Substitutions in a nanobody directed at a bacterial muconolactone isomerase domain

The surface covered by the nanobody consisted of one face of a helix and the adjacent edge of a β-sheet, where hydrophobic side chains lay among charged and polar ones. It belonged to a bacterial muconolactone isomerase domain-containing protein. All structures and binding changes described here were computed, and none was measured in the laboratory.

Target sequence: MQLMIVGEHELGRWKEIREKVSRIFNQPPPGVRILHRYATLNGNLTFAIIEAEREEEVAKLMTELSAMSRYTVYPIYEVGEREQAEVVKEESFDSMHGPI

Starting nanobody sequence: EVQLLESGGGLVQPGGSLRLSCAASGRFFSILPVGWFRQAPGKGREFVATISWDGSITYYGDSVKGRFTISRDNSKNTAYLQMNSLRAEDTAVYYCAATRIYPPELRPPEDYNYWGQGTQVTVSS

Residues are numbered sequentially along each chain, without an antibody numbering scheme. In the starting model, the nanobody's Phe28 and Ile31 in CDR1 and Trp53 in CDR2 lay along the target helix, which included Glu55 to Ser66, with Phe28 also reaching the sheet. CDR3 ran beside the target strand from Arg70 to Pro75. Each candidate was made from the running best and compared with it.

The first candidate combined I101T and Y102F in CDR3, and it ranked better. Like the isoleucine it replaced, Thr101 rested against the target's Arg70, but its hydroxyl also allowed a hydrogen bond to Thr72. Phe102 preserved both the packing against the target's Met62 and the main-chain hydrogen bond to Tyr71, so the tyrosine hydroxyl appeared dispensable. The new polar contact was a plausible source of the gain, although neither substitution was tested alone. Both entered the running best.

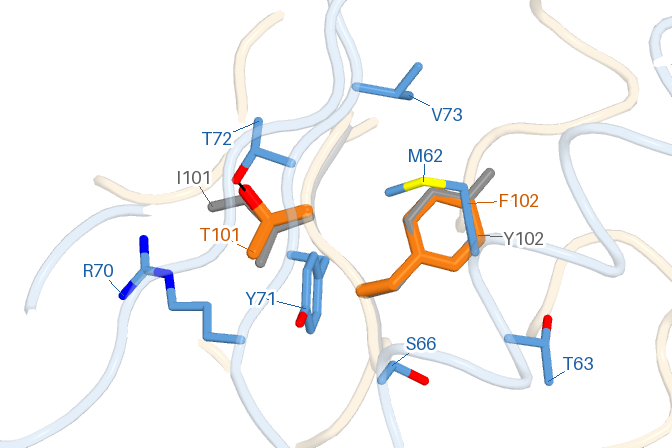
I101T and Y102F beside target Met62, Arg70, Tyr71 and Thr72, with old side chains in gray, new ones in orange and target residues in blue. Dashes in these pictures mark polar contacts in a single prediction; only those that persist from model to model count as bonds in the text.

With I31T, F102I and R107K, predicted affinity fell sharply, and no reliable binding pose emerged. Ile31 had lain against Glu55, Val58 and Ala59 of the target helix, a largely nonpolar contact that threonine might serve less well. F102I removed the ring beside Met62, while R107K conserved a positive charge near the target's Arg70. The loss could not be assigned to any one change, and all were discarded.

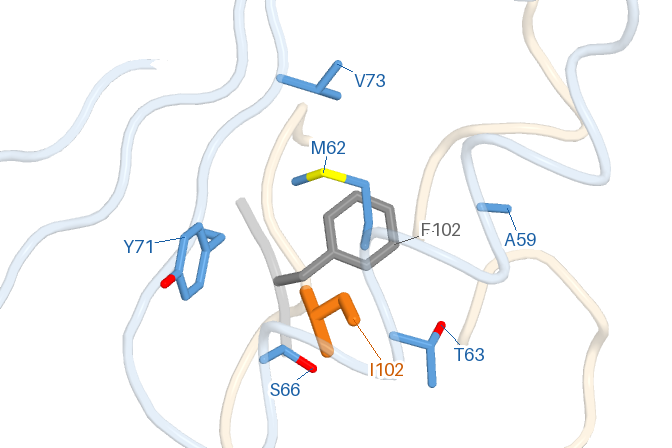
F102I near target Met62 and Tyr71, with the variant laid onto the earlier design's pose.

The combination of F28L in CDR1 with P103I and P104K in CDR3 was expected to help. Leu28 still touched the target's Glu55 and Pro75, though it no longer reached Met1 and Leu3. Pro103 had rested on the target's Ser66, whereas Ile103 lay against Arg70, whose long side chain offers a nonpolar stretch for packing. Lys104 only grazed Ser66, where the proline had made no lasting contact. Elsewhere, the nanobody's Arg107 was no longer close to the like charge of Arg70, and its Arg100 gained contact with Pro75 while giving up Tyr74 and one of its hydrogen bonds to Val73. Removing the prolines may have let the loop settle more favorably, but the contributions were not separated. All three substitutions were carried forward.

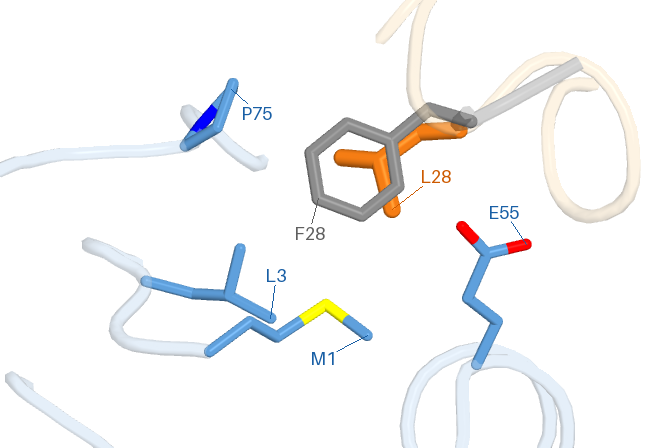
F28L with target Met1, Leu3, Glu55 and Pro75.

A candidate bearing T101Y and F102M ranked far worse and could not be placed on the target with confidence. Tyrosine put a bulky ring where a small threonine had bonded to the target's Thr72, and methionine replaced the rigid ring on Met62 with a flexible chain. Either could have disturbed the pairing of CDR3 with the strand. Neither was kept.

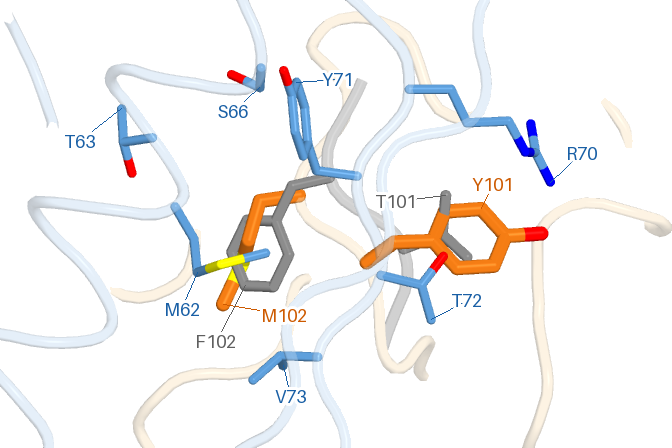
T101Y and F102M near target Met62, Arg70 and Thr72, with the variant laid onto the earlier design's pose.

F102L alone had a strongly negative predicted effect. Leu102 nevertheless retained the contact with the target's Met62 and the main-chain bond to Tyr71, and the nanobody's Trp53 even gained a hydrogen bond to Thr63. The contacts therefore did not explain the loss. One inference was that a flat aromatic ring filled the space between helix and strand better than a smaller, branched chain. Phe102 stayed.

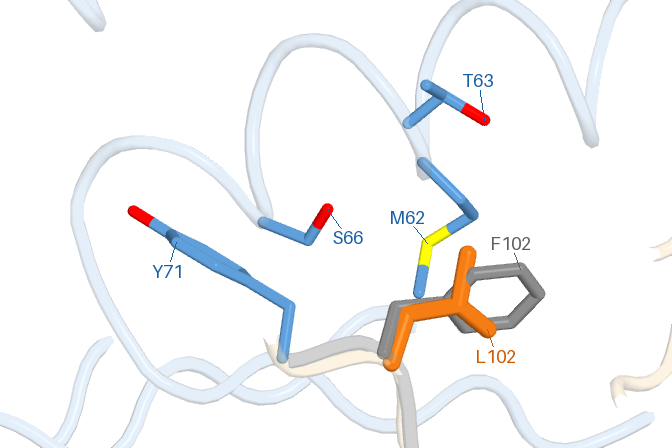
F102L beside target Met62, Thr63, Ser66 and Tyr71, with the old binder laid onto the new pose.

Together, L28I, I103R and D111S were expected to hurt considerably. Ile28 kept the target's Pro75 but lost Glu55. Arg103 still lay against the target's Arg70, now bringing a like charge to it, while Ser111 could not maintain the salt bridge that Asp111 had formed with the same residue. The nanobody's Arg100 shifted from Pro75 to Tyr74, and its Lys104 touched Ala67. Adding a positive charge and removing a negative one around Arg70 offered a likely explanation, though the CDR1 change may have contributed. The candidate was set aside.

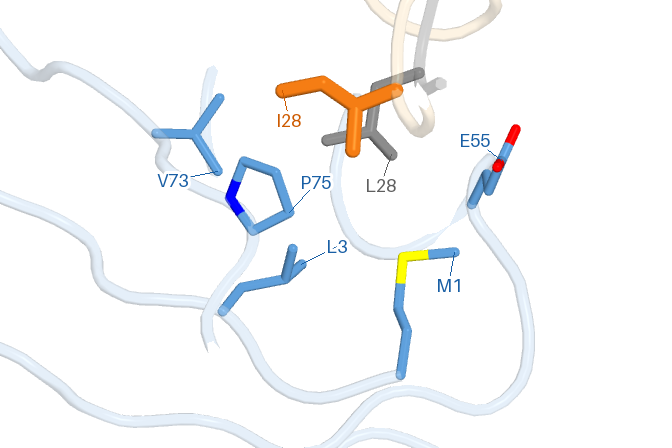
L28I with target Met1, Leu3, Glu55 and Pro75.

Predicted affinity also dropped steeply with T101S and D111T. Ser101 formed hydrogen bonds to the target's Arg70 and Thr72 but, lacking threonine's methyl group, no longer packed against Arg70. Thr111 made no persistent contact, so the salt bridge was again missing. The added hydrogen bonding apparently did not compensate for the lost packing and charge pairing, and the running best was unchanged.

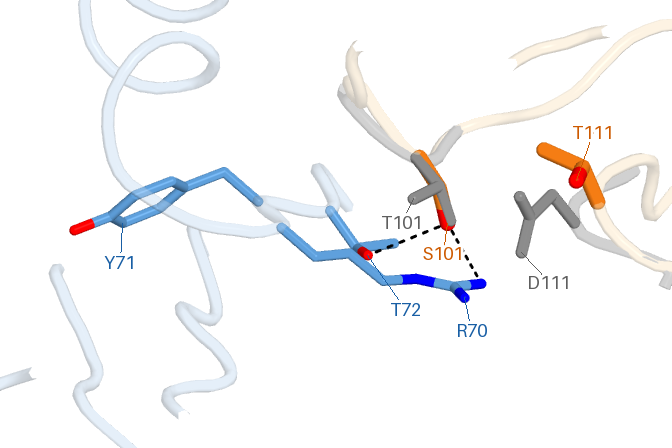
T101S and D111T beside target Arg70, Tyr71 and Thr72.

The candidate carrying S30P, R100E and F102I ranked much worse, with no dependable pose. Proline removed the hydrogen bond from Ser30 to the target's Glu55 and would constrain CDR1. Glutamate shortened the side chain and reversed the charge at position 100, where arginine had lain across the target's Val73 and Pro75, and isoleucine again displaced the ring at 102. With several contacts altered at once, the cause remained unresolved, and none of the changes was retained.

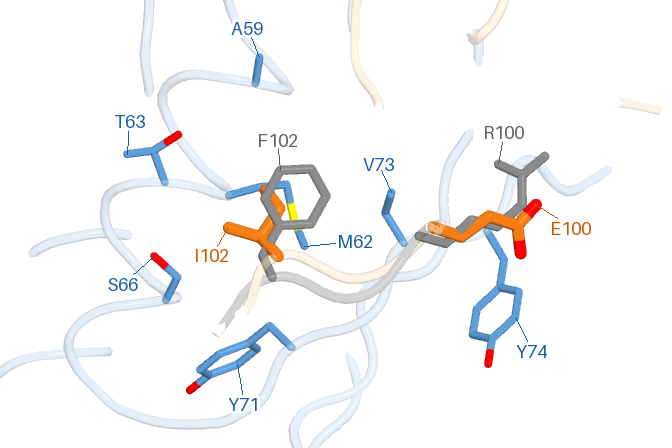
R100E and F102I near target Met62, Tyr71, Val73 and Tyr74, with the variant laid onto the earlier design's pose.

For T101M on its own, the predicted effect was large and negative. Met101 remained against the target's Arg70 but lost the hydrogen bond to Thr72, while the neighboring Arg100 picked up contact with Tyr74. The starting isoleucine had also lacked that bond, so shape may have mattered as well: threonine and isoleucine are both β-branched and favor an extended backbone, whereas methionine is longer and more flexible. Thr101 was retained.

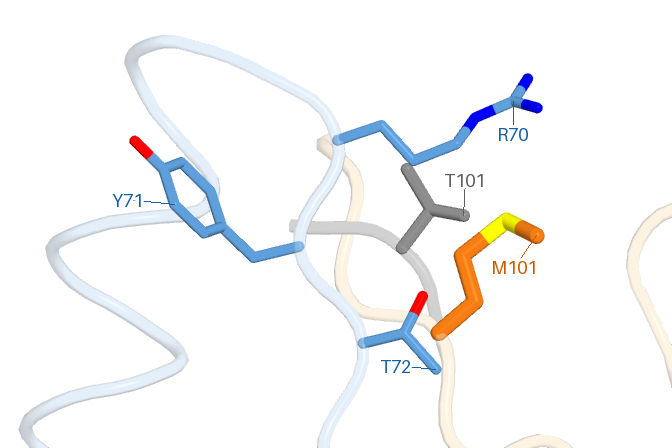
T101M beside target Arg70, Tyr71 and Thr72.

Pairing S30Q with F102W caused a large fall in predicted affinity. Gln30 lost the hydrogen bond that serine had made to the target's Glu55. Trp102 kept Met62 and the main-chain bond to Tyr71 and extended to Val73, but the nanobody's Arg100 lost its contact with Pro75. The larger ring may have crowded the loop, or the missing CDR1 bond may have been responsible. Both substitutions were dropped.

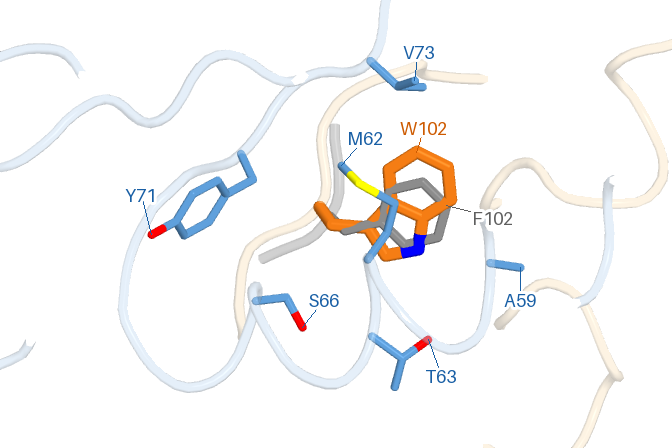
F102W among target Met62, Tyr71 and Val73, with the old binder laid onto the new pose.

L28F, R100L and T101D were together expected to hurt severely, and the binding mode became uncertain. Phenylalanine at 28 had been compatible with the starting interface, which made the CDR3 changes the likelier cause. Leucine lacked the reach and charge of Arg100 over the target's Val73 and Pro75. Aspartate at 101, though opposite in charge to the target's Arg70, lacked the branched shape and hydroxyl of threonine. This candidate was not carried forward.

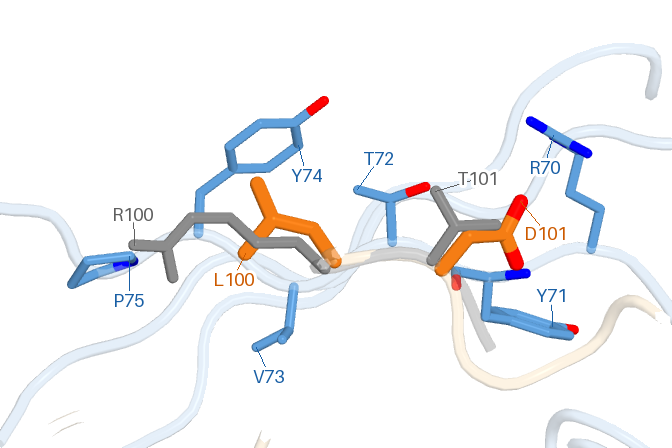
R100L and T101D along the target strand from Arg70 to Pro75, with the variant laid onto the earlier design's pose.

The single CDR1 substitution R27Y raised predicted affinity. Arg27 had made no stable contact with the target, whereas Tyr27 packed against Pro75, which the adjacent Leu28 relinquished. Aromatic rings often stack well on proline, and this exchange probably gave the end of the target strand a better partner. The candidate became the running best.

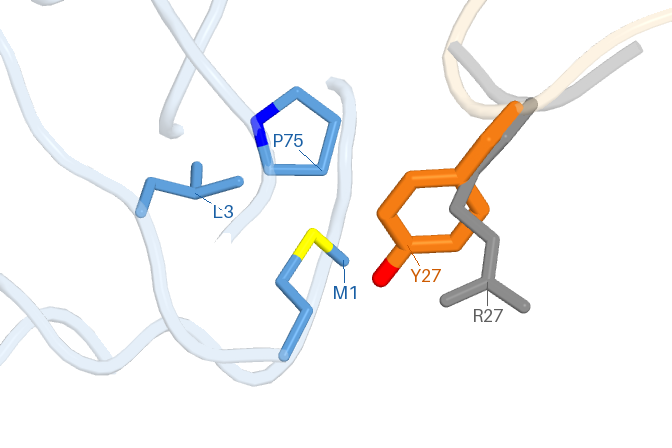
R27Y with target Met1, Leu3 and Pro75.

When R100M and T101Y were introduced, the candidate ranked far worse and yielded no trustworthy pose. Methionine retained some of the length that arginine had laid across the target's Val73 and Pro75, but none of its charge. Tyrosine again replaced the compact threonine facing Arg70 and Thr72. Since T101Y had also appeared in an earlier candidate without a clear pose, it was a reasonable suspect, but it was never isolated. Both changes were rejected.

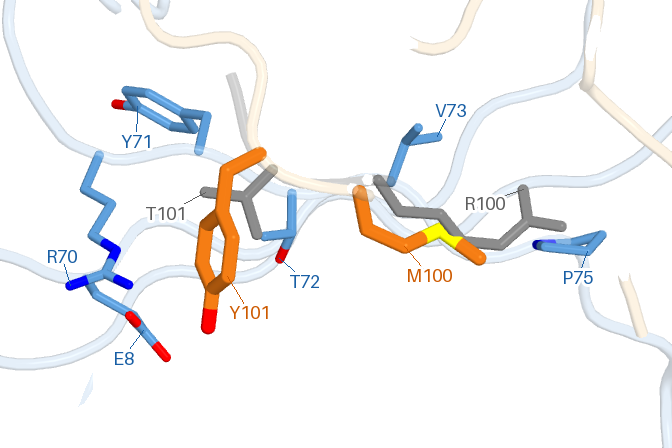
R100M and T101Y near target Arg70, Thr72, Val73 and Pro75, with the variant laid onto the earlier design's pose.

S30T left predicted affinity essentially unchanged. Thr30 made the same hydrogen bond to the target's Glu55 as serine, suggesting that a short hydroxyl side chain sufficed and the extra methyl added little. The running best kept Ser30.

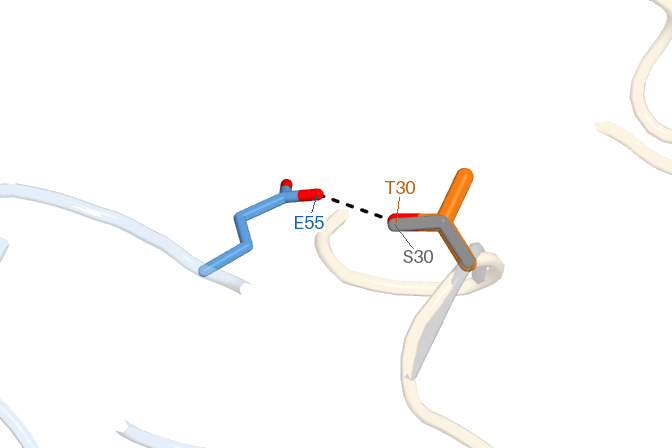
S30T beside target Glu55, with the old binder laid onto the new pose.

A candidate combining S30T with I57S in CDR2 ranked about the same as the running best. The bond from Thr30 to the target's Glu55 persisted, and neither isoleucine nor serine at 57 engaged the target consistently, which fitted a position outside the interface. Neither substitution was adopted.

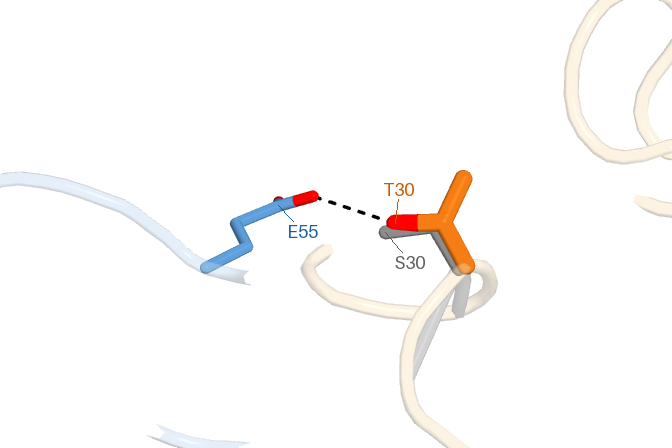
S30T beside target Glu55.

F102L, now made in the presence of Tyr27, was again expected to hurt greatly. Where Phe102 had packed on the target's Met62 and bonded to the main chain of Tyr71, the leucine variant gave no credible pose. This reinforced the inference that hydrophobicity alone was insufficient at 102, and phenylalanine was kept.

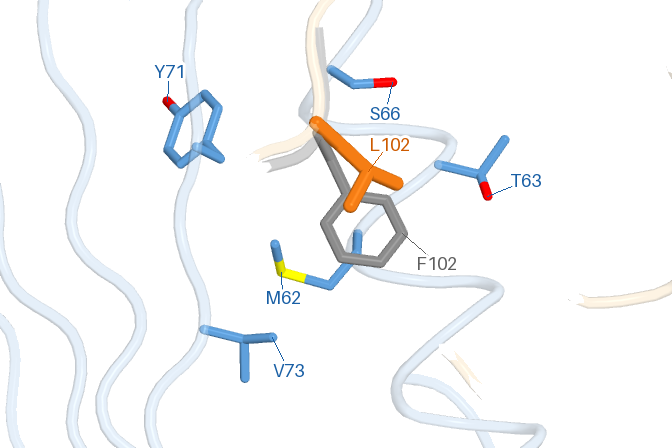
F102L near target Met62, Thr63, Ser66, Tyr71 and Val73.

The best design overall was thus the one obtained with R27Y, which also carried F28L, I101T, Y102F, P103I and P104K. It ranked far better than the starting nanobody, and its interface was predicted with confidence.

Final nanobody sequence: EVQLLESGGGLVQPGGSLRLSCAASGYLFSILPVGWFRQAPGKGREFVATISWDGSITYYGDSVKGRFTISRDNSKNTAYLQMNSLRAEDTAVYYCAATRTFIKELRPPEDYNYWGQGTQVTVSS

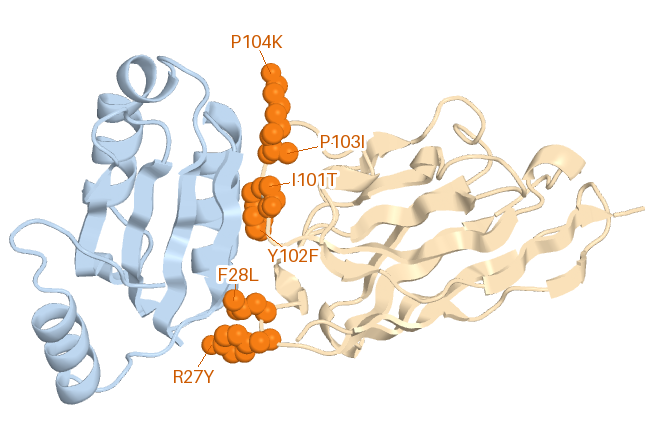
The final complex, with the target in pale blue, the nanobody in pale orange and side chains that differ from the start as orange spheres.

Taken together, the predictions favored a CDR3 paired with the target's strand through main-chain bonds from position 100 to Val73 and from 102 to Tyr71. The clearest side-chain preferences were for phenylalanine at 102, against Met62, and for a small, branched hydroxyl side chain at 101, facing Arg70 and Thr72. The target's Arg70 appeared best served by nonpolar packing from Ile103 and a salt bridge from Asp111, and its Val73 and Pro75 by the long side chain of Arg100, although these positions were only varied in combination. In CDR1, the models favored an aromatic ring at 27 on the target's Pro75 and serine or threonine at 30 bonded to Glu55, while Leu28, Ile31 and the CDR2 residue Trp53 supplied nonpolar cover for the helix. They argued against leucine at 102 and methionine at 101 and, less directly, against other departures from a single aromatic ring at 102, bulky residues at 101, loss of the acid at 111 and added positive charge beside the target's Arg70.